Biochemist: The target is the bacterial enamine deaminase RidA, and the binder is an 88-residue minibinder.

Target sequence: MFTLSYATPARVINLPKPNLPFSDGILVGNTLYVAGQNGMGANEKMVSGGIAPQTKMALSKIQKVVHEAGFRMKDVVSTTVYLSNMNDYQKMNTIYRRYFRNPTPTRVTVQVARLALNANIEISAIAVK

Starting binder: SLENLAFIQEQAKVAQEKLKGATPDEKNEILEEFLAIVKKRLKDQGKEVDVDVNVDEDEVYFFDENGEALLKTDDANDIDWDKVIALL

In silico complex, binder last:
Amino acid sequence: MFTLSYATPARVINLPKPNLPFSDGILVGNTLYVAGQNGMGANEKMVSGGIAPQTKMALSKIQKVVHEAGFRMKDVVSTTVYLSNMNDYQKMNTIYRRYFRNPTPTRVTVQVARLALNANIEISAIAVK
Amino acid sequence: SLENLAFIQEQAKVAQEKLKGATPDEKNEILEEFLAIVKKRLKDQGKEVDVDVNVDEDEVYFFDENGEALLKTDDANDIDWDKVIALL
């Protein structure tokens, strides 16, 4: 007989940020779901300089959520990359490869009509221990 | 120049002291700050340096402009600062 605690308790992970209606990370069992991250810095402003600094900020925030959960970047198994302009693909990859080594996560990369806050990029991730 | 070398060496000493007892994310911030300070000094003198850093746990990687790892160390307290400075 199992009690109502059959739902695995979720651990909520949030970086310092405004009160927004989503968590930066949710850890359930051995699986960490990382919310889409963009290039907005701790000062609540989108970093200047376009795709390269925005990609760095997004991935740095993902790395912080991953580390706060007690995971490593090598535990990331899947990413989804949303670009506002696919012409940024190669510049994004140059930064992206700094955060992932073999075995690299699976990835989806798509262009969208517009991202929140007119970001150039948003990246979400899933990590599994 | 000798003035730049002395400046960079002093900043490396400051970074190394801050790294003691730092968490992995704090190590990232410390090393990124080191690079930012040095790059600003060099840029003000007309030199562009495209080196970046990432720390995942205790593994420290320095990267070139193409995202290729130039240096790796398994312990941030064991960084070979002479090699790091040579990248700059």

Where does the binder sit?

Structural biologist: On a mostly helical, largely basic surface that includes target K56, Q63, K64, H67, R72, R98, Y99 and R101. Every structure, gain, loss and neutral effect here is a computational estimate, not a measurement.

Biochemist: Binder G67, in a loop, only grazes target T94, R97 and R98. Say whether G67->S raises binding.

Structural biologist: It does in the prediction, and this mutant becomes the running best. Serine rests against all three and hydrogen-bonds to target R98 and the T94 backbone, probably filling space that glycine leaves empty. Binder N54 also gains a hydrogen bond to the target R98 backbone.

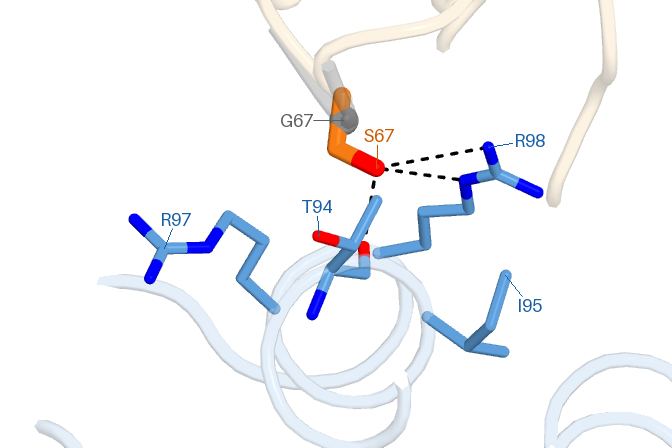
G67->S, with the old residue gray, the new one orange, and target T94, I95, R97 and R98 blue. Throughout, dashed lines are the polar contacts of just the one model drawn; only those that persist from model to model count as bonds in the text.

Biochemist: Binder D52, on strand 1, forms salt bridges with target K56 and R98. Would D52->N mature affinity?

Structural biologist: No, predicted affinity erodes sharply, and no reliable pose emerges. Asparagine is similar in size but neutral, so the charge likely matters.

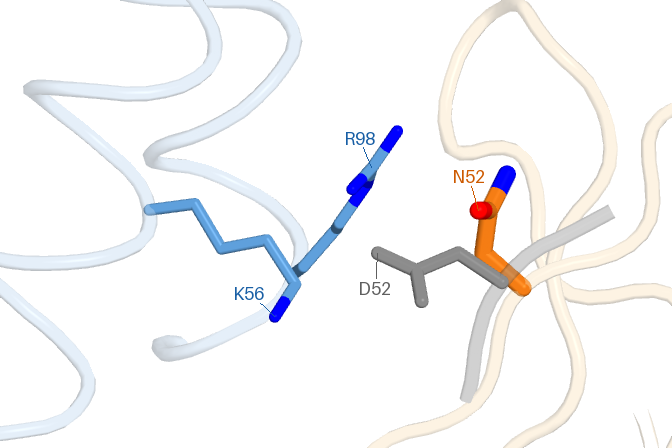
D52->N beside target K56 and R98.

Biochemist: Binder E32, on helix 2, pairs with target K56. Is the E32->R mutant tighter or looser than the running best?

Structural biologist: Far looser, as modelled, with no dependable placement. Arginine probably repels the lysine that glutamate attracts.

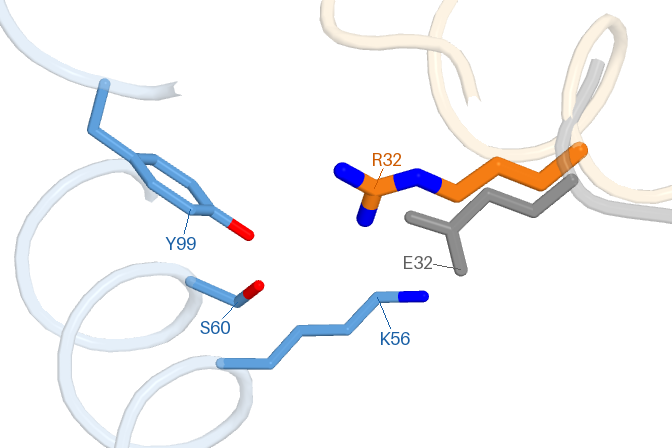
E32->R with target K56, S60 and Y99.

Biochemist: Binder loop residue D64 brushes target R98, while binder S67 hydrogen-bonds to target T94 and R98. Does D64->N with S67->G reduce binding?

Structural biologist: Yes, predicted binding falls steeply, and the pose is uncertain. The helpful serine is gone, and removing an acid near an arginine may add to the cost.

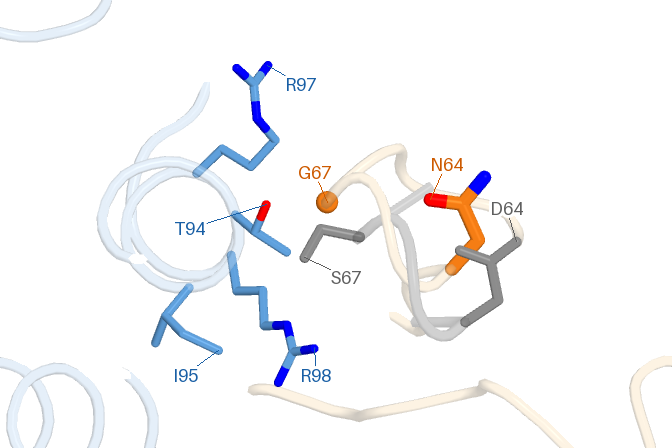
S67->G and D64->N near target T94, R97 and R98.

Biochemist: Binder D25, on helix 2, hydrogen-bonds to target H67, and binder Y61, on strand 2, lies against target R101. Does the mutant with D25->S and Y61->M bind more tightly or more loosely?

Structural biologist: Neither; it is predicted to bind about as well. Serine loses the hydrogen bond, while methionine keeps the packing. Binder E32 loses its salt bridge, but new contacts may compensate: binder P24 with target H67, and binder N54 with target R101. Neither substitution is kept.

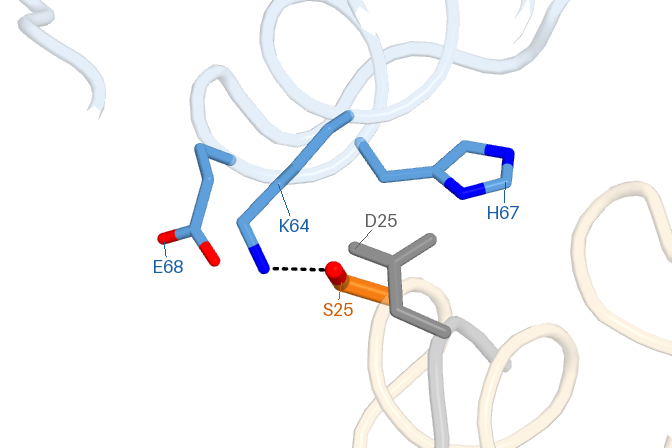
D25->S beside target K64, H67 and E68.

Biochemist: Say whether E32->G, removing the binder glutamate paired with target K56, raises binding.

Structural biologist: It doesn't; it lowers predicted binding. Glycine makes no lasting target contact. The previous mutant loses the same bridge at no net cost, so glycine may also be weakening the helix.

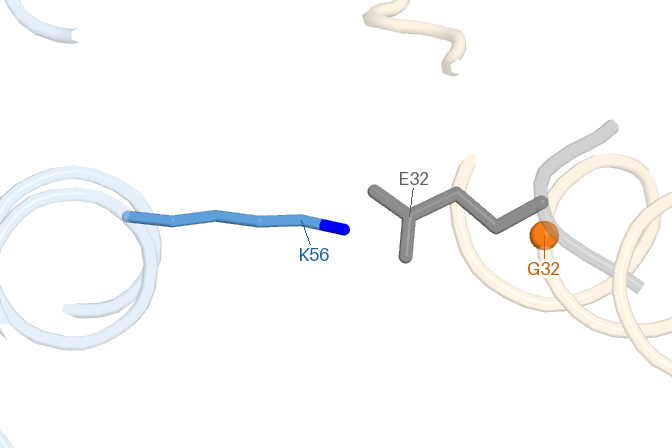
E32->G beside target K56.

Biochemist: Binder N54, on strand 1, hydrogen-bonds to target Q63 and the R98 backbone, and rests on target Y99. Is N54->D an affinity-maturing change?

Structural biologist: No, computed affinity drops greatly, with no trustworthy pose. Aspartate lacks the amide's hydrogen-bond donor, which this spot probably needs.

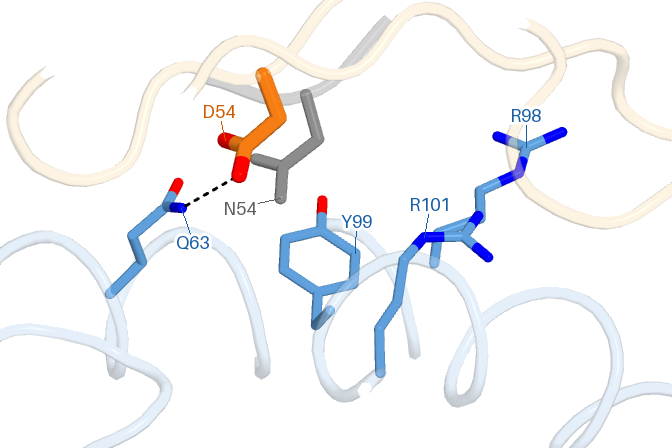
N54->D among target Q63, R98, Y99 and R101.

Biochemist: Binder F63, on strand 2, leans on target R98, which binder N54 and S67 also contact. With N54->W, F63->Q and S67->W, is the mutant tighter or looser?

Structural biologist: Much looser by prediction, and it cannot be placed reliably. Two tryptophans may crowd sites suited to small polar residues, though no single substitution can be blamed.

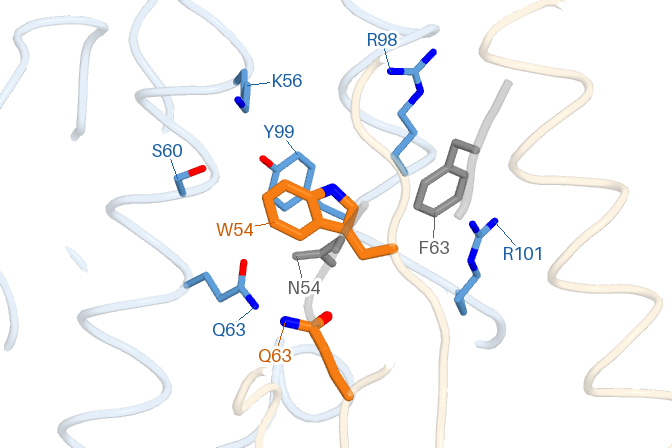
N54->W and F63->Q near target Q63, R98, Y99 and R101.

Biochemist: E32->S, N54->K and F63->L alter the binder's partners for target K56, Q63 and R98. Do they reduce binding?

Structural biologist: Yes, the predicted loss is large, with no convincing pose. Removing an acid and adding a lysine plausibly suits this basic surface poorly.

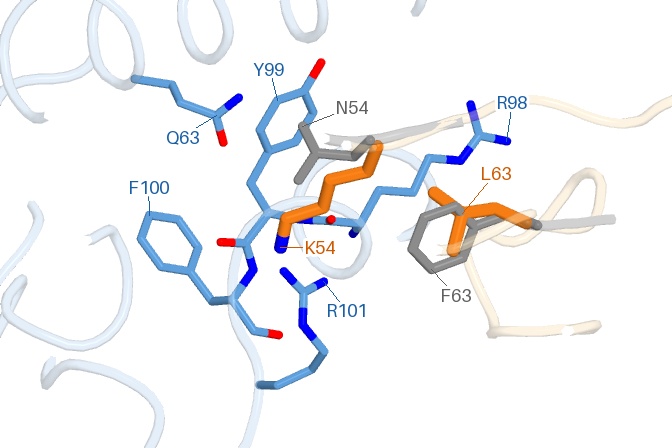
N54->K and F63->L, laid onto the earlier design's pose, near target Q63, R98 and Y99.

Biochemist: On binder helix 2, P24 skims target H67, D25 hydrogen-bonds to it, and E29 just reaches target K64. Do P24->I, D25->S and E29->S make the design bind more tightly or more loosely?

Structural biologist: More loosely, as computed. Isoleucine settles against target H67, but the serines make little or no contact, and binder E32 loses its bridge. The added packing apparently cannot replace the polar contacts.

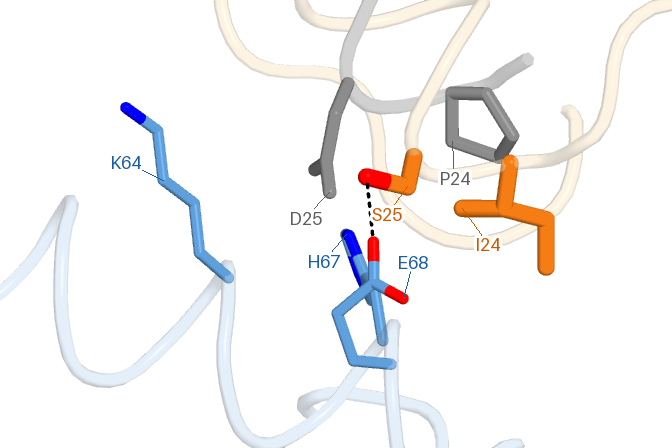
D25->S and P24->I beside target K64, H67 and E68.

Biochemist: Binder N28, on helix 2, grazes target Q63. Binder loop residue E65 brushes target T94 and R98, the hydrogen-bond partners of binder S67. Say whether N28->D, E65->N and S67->D raise binding.

Structural biologist: They don't; predicted binding falls. Binder D28 and N65 make no stable contact. Binder D67 forms a salt bridge with target R98 but loses the bond to target T94, suggesting that charge may not replace serine's fit.

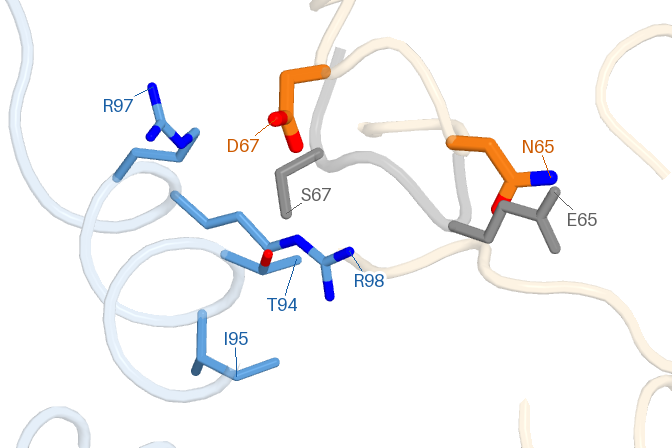
S67->D and E65->N near target T94, R97 and R98.

Biochemist: Binder D25 and E32 engage target H67 and K56, respectively. Would D25->Q with E32->Y mature affinity?

Structural biologist: No, modelled affinity erodes severely, leaving the pose unresolved. Two acids give way to larger neutral residues, so either charge or bulk could be responsible.

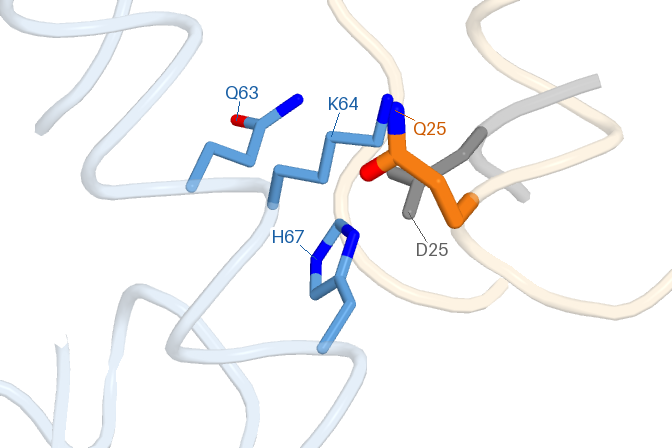
D25->Q beside target Q63, K64 and H67.

Biochemist: Binder N54 bonds to target Q63 and R98, and binder D64 lightly touches that arginine. Is the mutant with N54->H and D64->S tighter or looser?

Structural biologist: Far looser in the prediction, without a credible pose. Histidine may not reproduce the amide's bonding geometry, and the lost acid may also count.

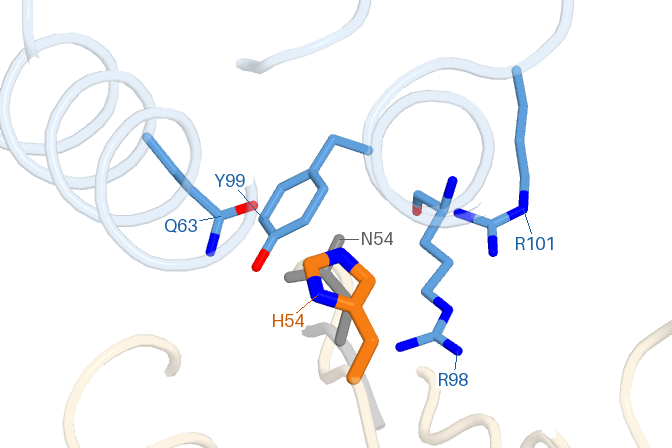
N54->H among target Q63, R98, Y99 and R101.

Biochemist: Binder D25 contacts target H67, while binder F63 and S67 meet target R98. Do D25->N, F63->E and S67->T reduce binding?

Structural biologist: Yes, they reduce predicted binding. Binder N25 keeps the bond to target H67 and adds one to the target K64 backbone. Binder E63 pairs with target R101, but binder T67 has no steady partner. Losses around target T94 and R98 probably outweigh the gains.

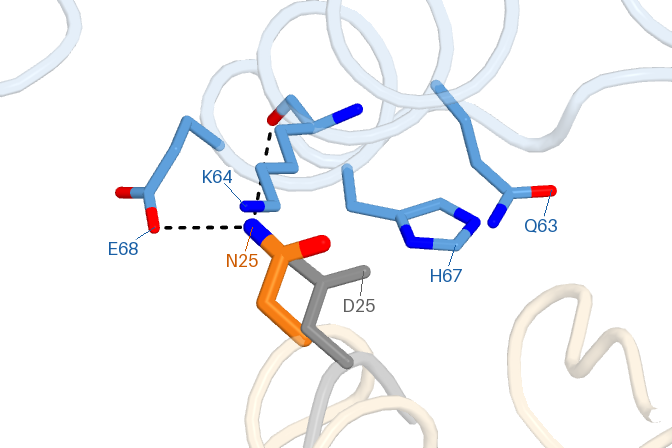
D25->N with target Q63, K64, H67 and E68.

Biochemist: Binder loop residue E57 lies against target R72, and binder D25 bonds to target H67. With D25->N and E57->D, does the mutant bind more tightly or more loosely?

Structural biologist: Far more tightly, as predicted, and it becomes the running best. Binder N25 hydrogen-bonds to target H67, E68 and the K64 backbone, while binder D57 forms salt bridges with target R72 and K74. The amide can donate bonds that aspartate cannot, and the shorter acid seems better placed. Together they apparently outweigh the loss of binder E32's bridge and two hydrogen bonds elsewhere, though neither is tested alone.

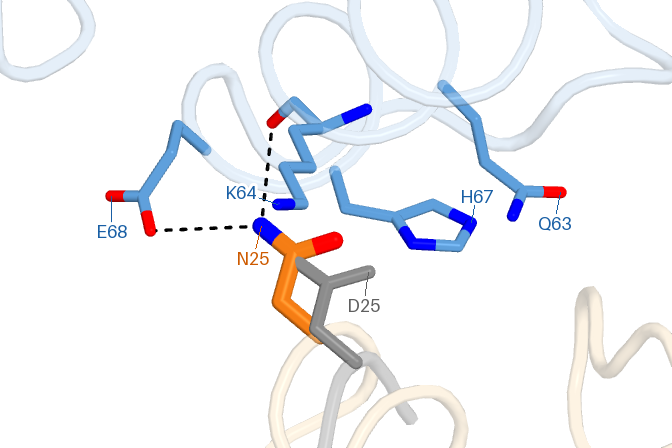
D25->N beside target Q63, K64, H67 and E68.

Biochemist: Binder P24 now rests on target H67, and binder E65 skims target T94 and R98. Say whether P24->D with E65->R raises binding.

Structural biologist: It doesn't; predicted binding is flat, and neither is kept. Both new residues make much the same contacts as before, suggesting tolerant positions.

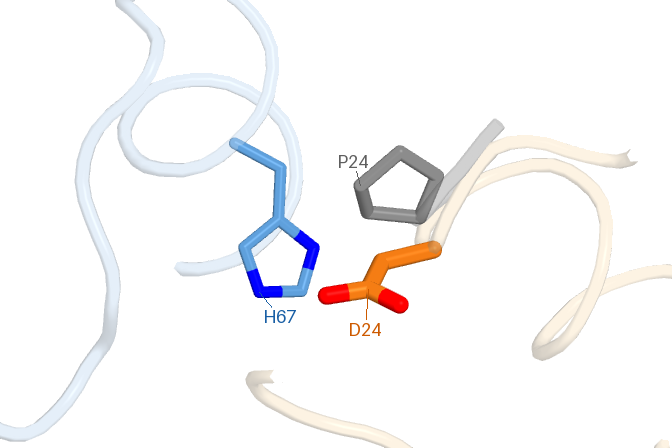
P24->D beside target H67.

Biochemist: Binder N25 bonds to target K64, H67 and E68, binder N28 grazes target Q63 and H67, and binder D57 bridges target R72 and K74. Would N25->D, N28->E and D57->G mature affinity?

Structural biologist: No, expected affinity erodes greatly. Binder E28 gains a hydrogen bond to target Q63, but binder D25 bonds only to target H67, and glycine loses both bridges. Those losses likely dominate, despite new salt bridges elsewhere.

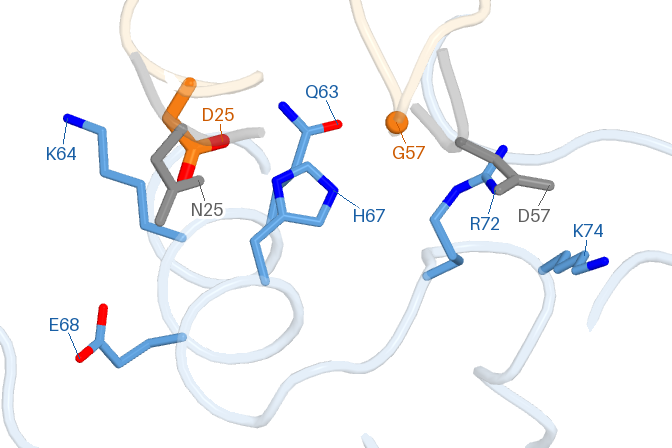
N25->D and D57->G near target K64, H67, E68, R72 and K74.

Biochemist: Binder D56, on strand 1, hydrogen-bonds to target H67 and the M73 backbone. Binder N25 also holds that histidine, and binder loop residue N66 brushes target T94. Is the mutant with N25->Y, D56->T and N66->Q tighter or looser?

Structural biologist: Much looser, as modelled. Tyrosine lies against target K64, threonine against target M73 and Y99, and glutamine stays peripheral. Packing seems a poor exchange for the hydrogen bonds around target H67.

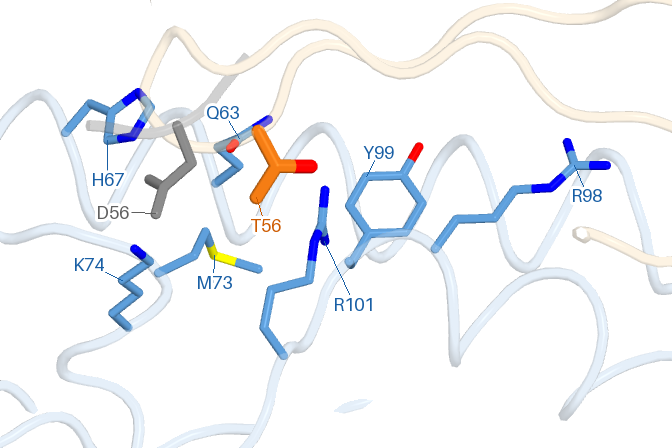
D56->T near target H67, M73 and Y99.

Biochemist: Binder P24 rests on target H67, while binder Q45, on helix 2, and A69, in a loop, have no lasting target contact. Do P24->D, Q45->N and A69->V reduce binding?

Structural biologist: No, they increase predicted binding, and all three enter the running best. Aspartate still rests on target H67 and the other two stay off the interface, so the contacts don't explain the gain.

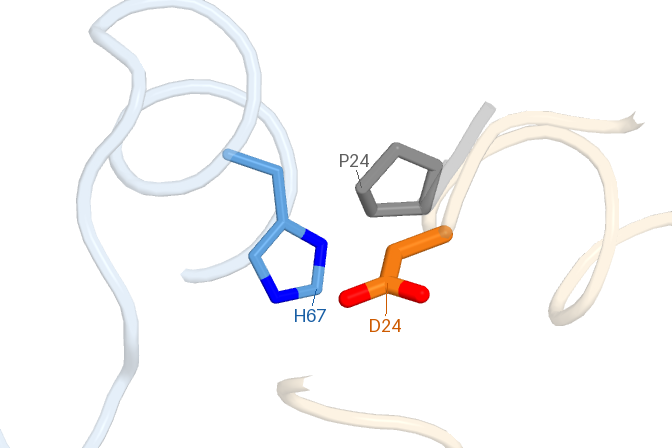
P24->D next to target H67.

Biochemist: Which design is best overall?

Structural biologist: That last mutant, which carries P24->D, D25->N, Q45->N, E57->D, G67->S and A69->V. It is predicted to bind far better than the start, with a confidently modelled interface.

Final sequence: SLENLAFIQEQAKVAQEKLKGATDNEKNEILEEFLAIVKKRLKDNGKEVDVDVNVDDDEVYFFDENSEVLLKTDDANDIDWDKVIALL

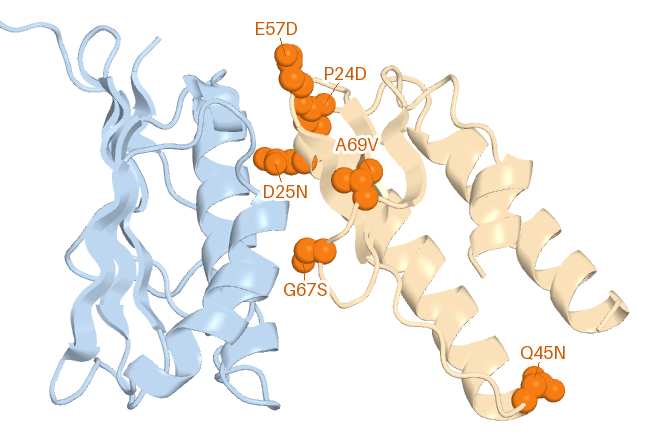
The final complex, with the target pale blue, the binder pale orange, and side chains that differ from the start as orange spheres.

Biochemist: What does this target want from a binder?

Structural biologist: The predictions favor well-placed acids facing its basic residues: binder D52 for target K56 and R98, binder D57 for target R72 and K74, and binder E32, although its bridge to target K56 comes and goes.

They also favor compact hydrogen-bonding side chains: binder N25 and D56 around target H67, binder N54 at target Q63, and binder S67 at target T94 and R98. Binder Y61 and F63 supply packing against target arginines, with methionine apparently tolerated at 61.

They disfavor neutralizing binder D52, replacing binder N54, and putting arginine or glycine at binder position 32. Bulky residues at the compact polar sites and loss of binder D64 also look unfavorable, though that evidence comes only from combined substitutions.